A leucine in a helix of the target, an anti-sigma factor antagonist from Actinokineospora, stood out at the binding site: three side chains of the starting nanobody converged on it. Nothing here was made or assayed; all structures and binding effects are predictions.

Target sequence: MTEPDEPTTAVTEPAMVVPGLEVTARQASVDTVILLVTGEIDMLTAPSLDRSLAETADGGHRRVVVDLSGVTFLSSAGITILVQHTANAAARGVRLPIVASATAVLRPLELTGLNTELDLHGTVDEAVHDA

Starting nanobody: QVQLQESGGGLVQAGGSLRLSCAASGRTDSIAAIGWFRQAPGKEREFVATVIVEVDFPVYADFVKGRFTLSRDNAKNMVYLQMNSLKPEDTAVYYCGASDDLLLMRRPEGYPYWGQGTQVTVSS

Co-folded model of the target and the binder:
Amino acid sequence: MTEPDEPTTAVTEPAMVVPGLEVTARQASVDTVILLVTGEIDMLTAPSLDRSLAETADGGHRRVVVDLSGVTFLSSAGITILVQHTANAAARGVRLPIVASATAVLRPLELTGLNTELDLHGTVDEAVHDA
Amino acid sequence: QVQLQESGGGLVQAGGSLRLSCAASGRTDSIAAIGWFRQAPGKEREFVATVIVEVDFPVYADFVKGRFTLSRDNAKNMVYLQMNSLKPEDTAVYYCGASDDLLLMRRPEGYPYWGQGTQVTVSS
């Protein structure tokens, strides 16, 4: 068998999760995983984000990049989850860079003042390579 | 219904310190943030600092970072504001507020519940 194992979870992927939000993970290096988040983060979908972050935390990575570039709405429930996991990661010595470039994500973070408290980056490349 | 009771205000010389306390009671299960605002005569209520209750995460106004520290004692349902290096321009009535909306936690409009206020006077 010479074919690389393709991630075949597209059919069984958490499409069995809440409609409106998709979180997919990819390994960027031995110590770094990237979570690509697409859709809306609201009261109904925020628990799915929370579970994805918790499961990824169990993986022992030193850096977990949360890529919100595909997020079209961020509620207070989503903000609470991001703050919680940032604090949890810091307690374990794990970096949790957050990629945010769209107004739909930046504006709520600015209103709460959390744009200065979270580890924000404009691109995945910056988030992955920040010292 | 949430009740808030401030204490710890008073008269202090410039450069001095005070610690304000806010006791919260009642139905606090829907409260997202508990924080401090201040109001000088003729001015609007101004954001000072708040804590996101669920995650115990403090947020500060720029003008007080480094001088004021917010902390909680969950067992006693208390929020404290330690104010150091006080200046005459810190003179105001300080109000404890409770908010159910994180997106408005830096704005007085986001706080449906308030204490009676405690006076802080900083003499030069």

Numbering runs sequentially along each chain, not by an antibody scheme. That leucine was target Leu114, met by binder Ile52 and Phe57 in the CDR2 loop and Met105 in CDR3. Each variant was built on and compared with the best design so far, called the reference.

## Variant 1: positions 57, 102, 103 and 106

The binder received leucine in place of Phe57, isoleucine in place of Leu102 and Leu103, and proline in place of Arg106. Phe57 had touched target Val83, Leu114 and Glu117; the leucines, Ser76 and Pro108 respectively; and Arg106, Thr112 and Gly113. Computed binding went down sharply. No reliable complex emerged, and no single mutation could be blamed.

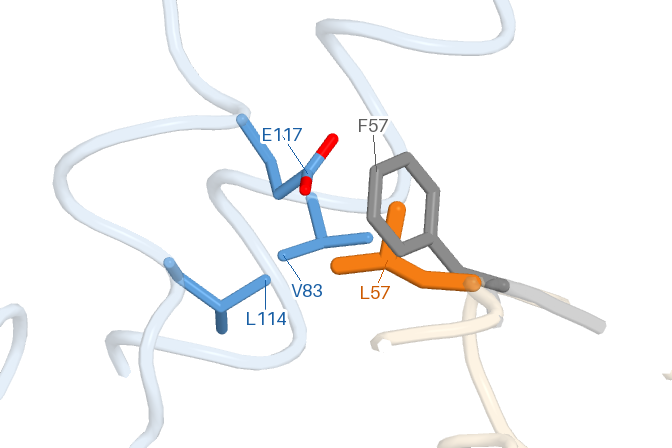
Leucine in place of Phe57, overlaid on the reference pose near Val83, Leu114 and Glu117, with the old side chain gray, the new orange and target residues blue. The close-ups each come from a single predicted structure, whose polar contacts are dashed; only those that persist from model to model count as bonds in the text.

## Variant 2: alanine at 102

Alanine went in place of binder Leu102 alone, which had rested against target Ser76. A much weaker binder was expected. The model could not place it confidently, perhaps because a methyl group left unfilled the space that leucine had occupied.

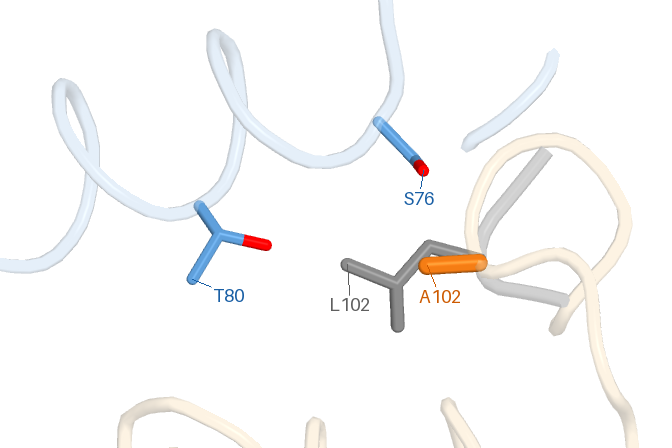
Alanine in place of Leu102, beside target Ser76 and Thr80.

## Variant 3: aspartate at 107

Aspartate in place of Arg107 reversed a CDR3 charge that had no steady partner on the target. Computed binding went up, and this became the reference. The aspartate made no lasting contact either, and binder Lys65 lost its salt bridge to target Glu117, so the contacts did not explain the gain.

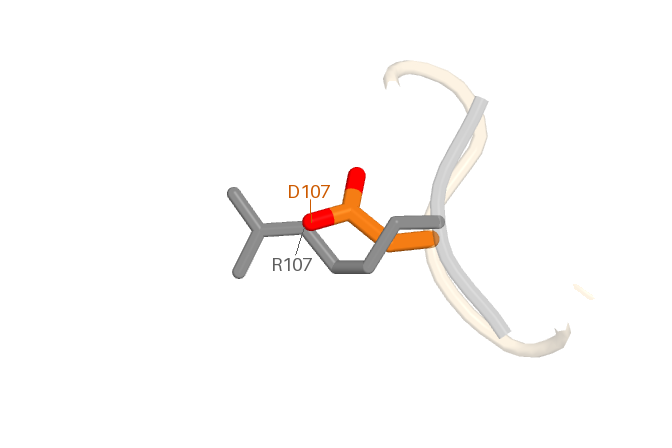
Aspartate in place of Arg107, with no target residue nearby.

## Variant 4: asparagine at 102

This variant had asparagine in place of binder Leu102, against target Ser76. Computed binding fell steeply, leaving no dependable pose. Asparagine is close to leucine in size but polar, suggesting that hydrophobic character mattered here, even beside a serine.

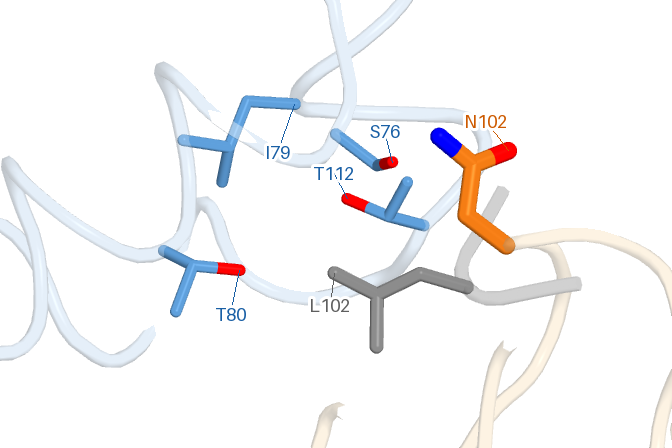
Asparagine in place of Leu102, near target Ser76, Ile79 and Thr80.

## Variant 5: lysine at 102

Lysine in place of binder Leu102 offered target Ser76 a longer, charged neighbor. It was expected to be a far weaker binder, and its placement was uncertain. Shielding a charge from water is costly, which may have outweighed any packing by lysine's carbon chain.

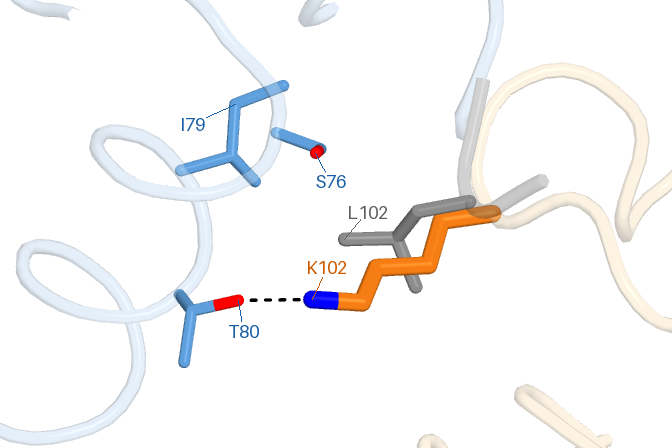
Lysine in place of Leu102, near target Ser76, Ile79 and Thr80.

## Variant 6: arginine at 105

Arginine went in place of binder Met105, which had packed against target Thr112 and Leu114. Computed binding dropped heavily. No convincing arrangement was found; a bulky, charged tip probably suited this largely nonpolar patch poorly.

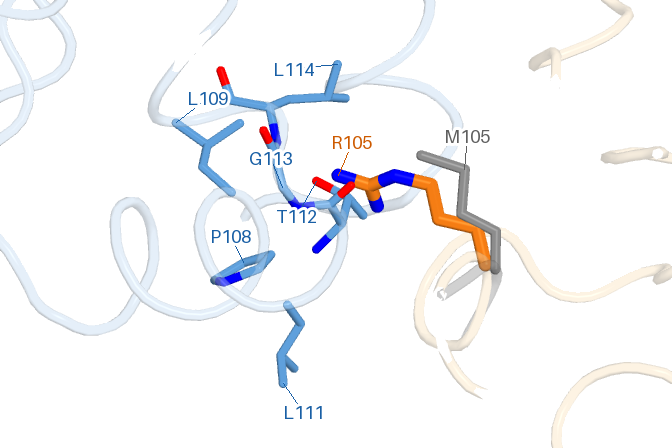
Arginine in place of Met105, overlaid on the reference pose near target Thr112 and Leu114.

## Variant 7: glutamine at 54

Glutamine in place of Glu54 removed a CDR2 charge beside target Thr80. Computed binding stayed about level, and the reference was kept. Glutamine made the same contact, implying that the charge contributed little.

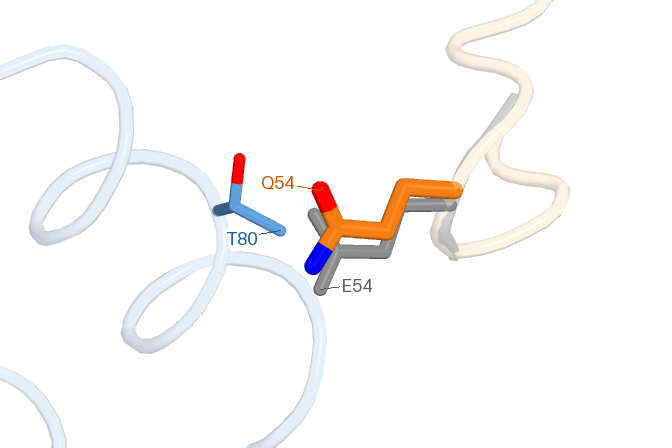
Glutamine in place of Glu54, beside target Thr80.

## Variant 8: positions 52, 55, 57 and 102

The binder took glutamate in place of Ile52, alanine in place of Val55, tryptophan in place of Phe57 and phenylalanine in place of Leu102. The old side chains had together covered target Ser76, Thr80, Val83, Gln84, Leu114 and Glu117. A far weaker binder was expected, with no trustworthy pose. Charge beside Leu114 or mismatched sizes could have been responsible.

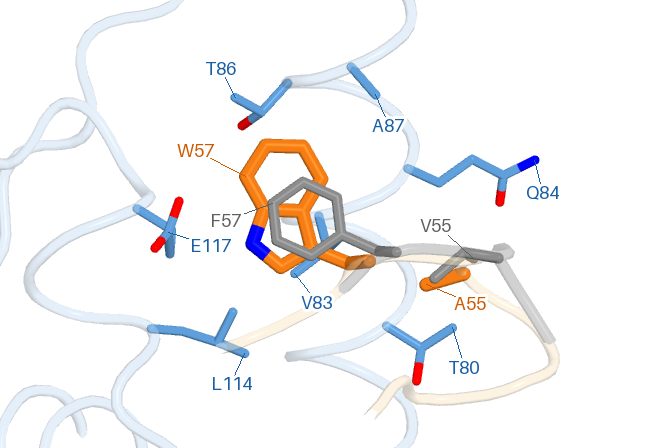
Tryptophan in place of Phe57 and alanine in place of Val55, overlaid on the reference pose near target Thr80, Val83, Gln84 and Leu114.

## Variant 9: positions 52, 57, 102 and 106

Here the binder had threonine in place of Ile52, tyrosine in place of Phe57, asparagine in place of Leu102 and glutamine in place of Arg106. The originals had touched target Ser76, Val83, Thr112, Gly113, Leu114 and Glu117. Computed binding went far down, and the pose was unresolved. Asparagine at 102 had done as much alone, so little was learned about the others.

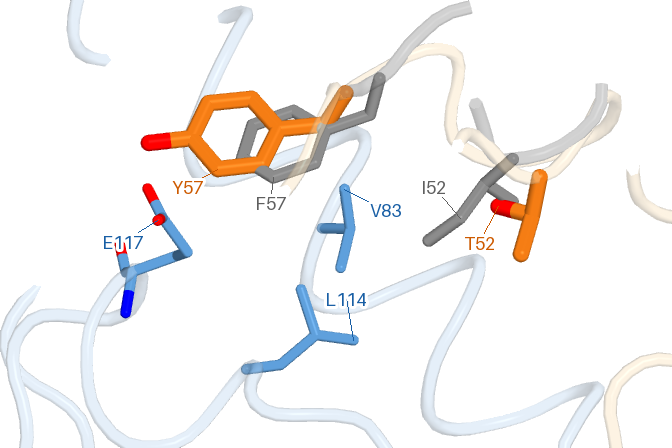
Tyrosine in place of Phe57 and threonine in place of Ile52, overlaid on the reference pose near target Val83, Leu114 and Glu117.

## Variant 10: positions 54, 57, 59 and 102

This binder carried tyrosine in place of both Glu54 and Leu102, histidine in place of Phe57 and glutamine in place of Val59. Val59 had grazed target Thr112 and Leu114; the others had met Ser76, Thr80, Val83, Leu114 and Glu117. It was expected to bind much more weakly and could not be positioned reliably. Added polarity or bulk may have hurt, but the mutations could not be separated.

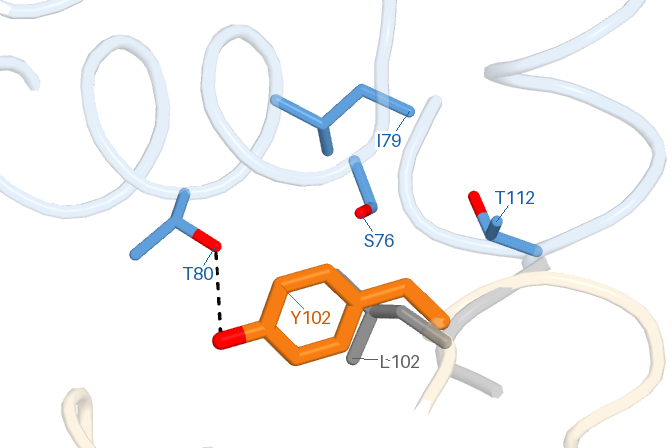
Tyrosine in place of Leu102, near target Ser76, Ile79 and Thr80.

## Variant 11: isoleucine at 99

Isoleucine went in place of Ser99, a CDR3 residue without steady target contact. A stronger binder was expected, and it became the reference, retaining Asp107. Ile99 also stayed clear of the target, but binder Arg106 gained a hydrogen bond to the target's Glu110 backbone. Binder Val55 lost contact with Thr80, and Met105 with Leu114. Isoleucine may have acted indirectly, by adjusting the loop.

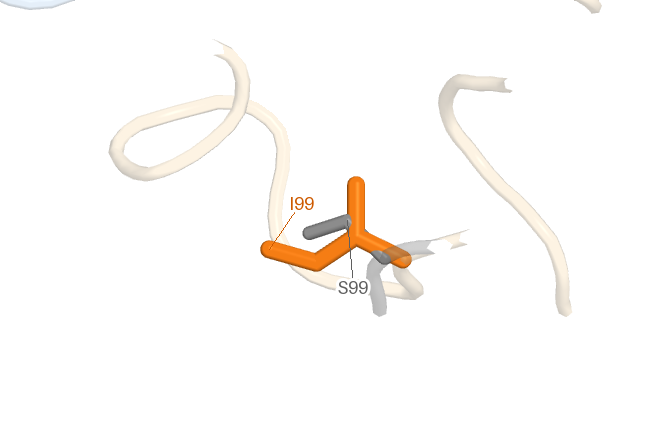
Isoleucine in place of Ser99, with no target residue nearby.

## Variant 12: arginine at 57

Arginine in place of binder Phe57 exchanged the ring lying against target Val83, Leu114 and Glu117. Computed binding went down severely, without a credible pose. Any attraction to Glu117 apparently could not replace the ring's hydrophobic packing.

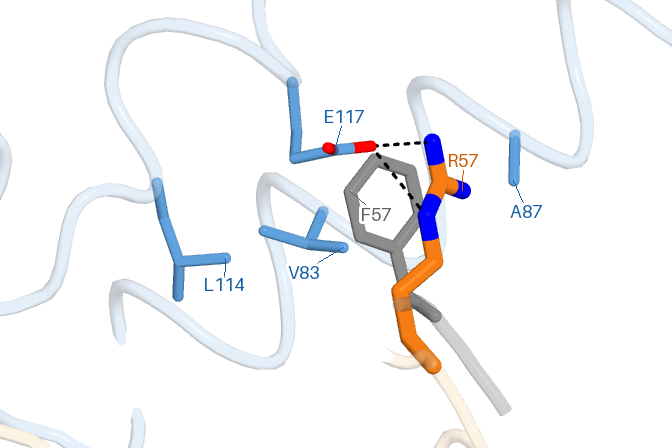
Arginine in place of Phe57, near target Val83, Leu114 and Glu117.

## Variant 13: isoleucine at 105

Isoleucine went in place of binder Met105, which now touched only target Thr112. The variant was expected to be a much weaker binder. That contact survived, but binder Arg106 lost its bond to the Glu110 backbone. Hydrophobicity alone seemed insufficient; taken with the arginine result, this suggested a need for a slender, uncharged chain.

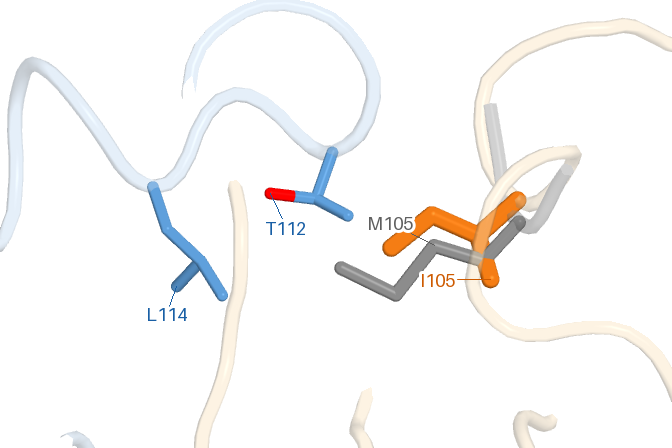
Isoleucine in place of Met105, beside target Thr112 and Leu114.

## Variant 14: phenylalanine at 59

Phenylalanine in place of Val59 enlarged a CDR2 side chain that by now packed against target Leu114. Computed binding fell a long way. The ring met target Glu117 instead, and binder Ile52 also lost Leu114, although binder Asp101 gained a hydrogen bond to Ser76. The extra bulk probably disrupted the cluster around Leu114.

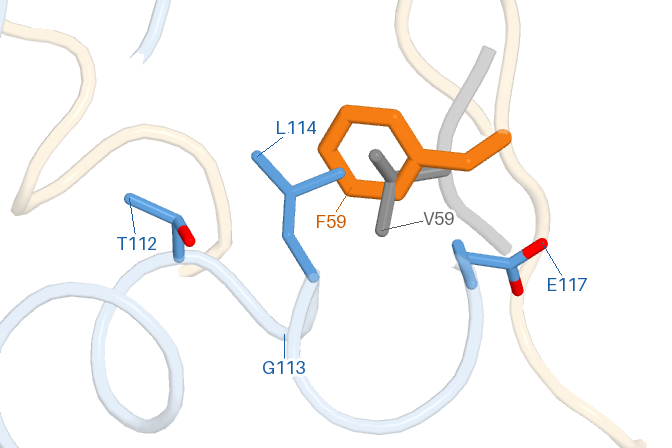
Phenylalanine in place of Val59, near target Thr112, Leu114 and Glu117.

## Variant 15: phenylalanine at 103

The binder received phenylalanine in place of Leu103, which had leaned on target Pro108. Computed binding went down. The ring reached Ser76, Ile79, Leu111 and Thr112 as well as Pro108, yet binder Arg106 lost its bond to Glu110. The wider contact may have come at the cost of shifting CDR3.

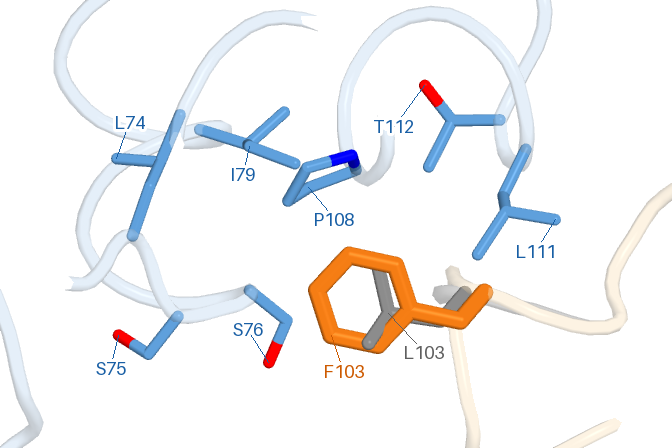
Phenylalanine in place of Leu103, among target Ser76, Ile79, Pro108, Leu111 and Thr112.

## Variant 16: arginine at 103

Arginine in place of binder Leu103 brought charge next to target Pro108. This was expected to be a weaker binder. Arginine touched Ser75 and Pro108, binder Leu102 gained packing against Ile79 and a backbone hydrogen bond to Ser76, and Met105 regained Leu114. But Arg106's bond to Glu110 vanished again, suggesting that both larger residues displaced the loop.

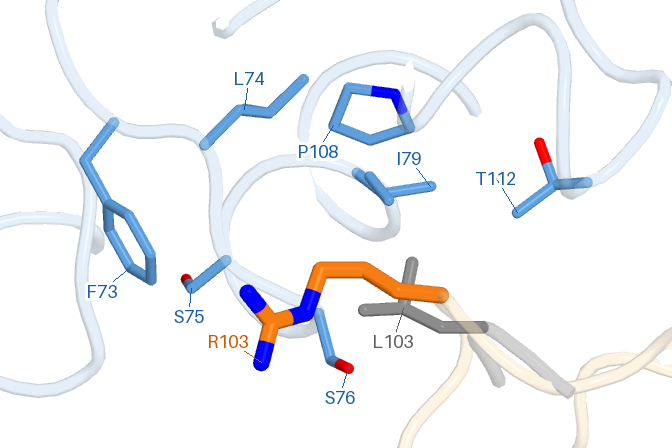
Arginine in place of Leu103, near target Ser75, Ile79 and Pro108.

## Variant 17: positions 28, 31, 34 and 100

CDR1 took leucine in place of both Thr28 and Ile31, and methionine in place of Ile34, while CDR3 took glutamate in place of Asp100. None had touched the target steadily. Computed binding went up, making this the reference. The new residues also lacked steady contacts, so the gain was unexplained and could be credited only to the set.

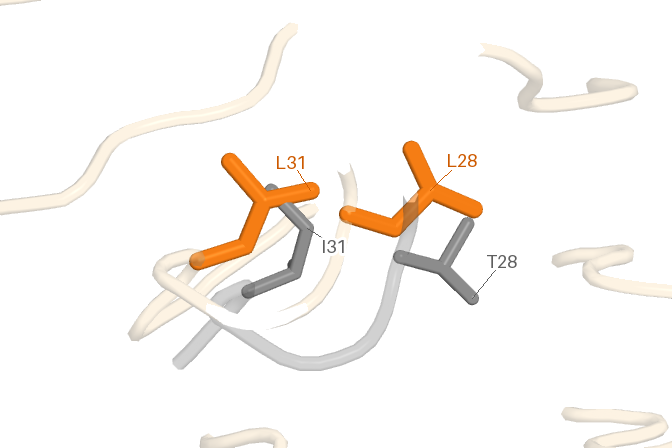
Leucine in place of Thr28 and of Ile31, with no target residue nearby.

## The resulting design

Variant 17 was the overall best, carrying Leu28, Leu31, Met34, Ile99, Glu100 and Asp107. It was expected to be a far stronger binder than the starting nanobody, and its interface was modelled confidently.

Final sequence: QVQLQESGGGLVQAGGSLRLSCAASGRLDSLAAMGWFRQAPGKEREFVATVIVEVDFPVYADFVKGRFTLSRDNAKNMVYLQMNSLKPEDTAVYYCGAIEDLLLMRDPEGYPYWGQGTQVTVSS

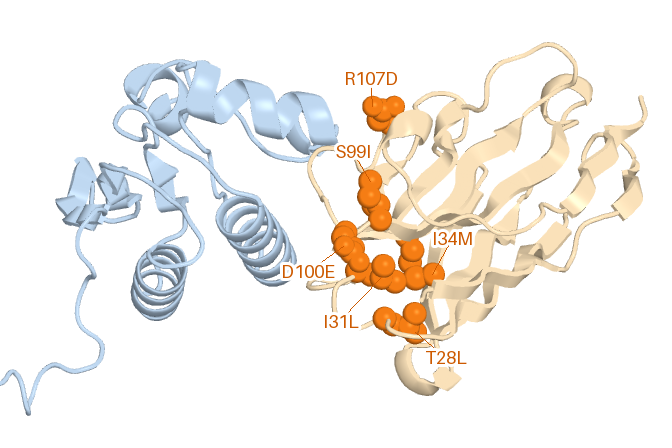
The final complex, with the target pale blue, the binder pale orange and mutated side chains as orange spheres.

## What the target wanted

The predictions favored hydrophobic packing around target Leu114, supplied by binder Ile52, the Phe57 ring and a compact Val59. Binder Val55 covered Thr80, Val83 and Gln84, while position 54 accepted glutamate or glutamine. Framework Lys65 again paired with target Glu117 in the final model.

In CDR3, they favored leucine at 102 against target Ser76, leucine at 103 against Pro108 and methionine at 105 against Thr112. Binder Arg106 hydrogen-bonded to the backbone of target Glu110 and Leu111, although it, like Ile52, Val55 and Lys65, was never mutated alone.

They disfavored positive charge at binder positions 57, 102, 103 and 105, small or polar residues at 102, isoleucine at 105, and extra bulk at 59 or 103. Every computed gain came from keeping the contacting side chains and mutating loop residues that did not steadily touch the target.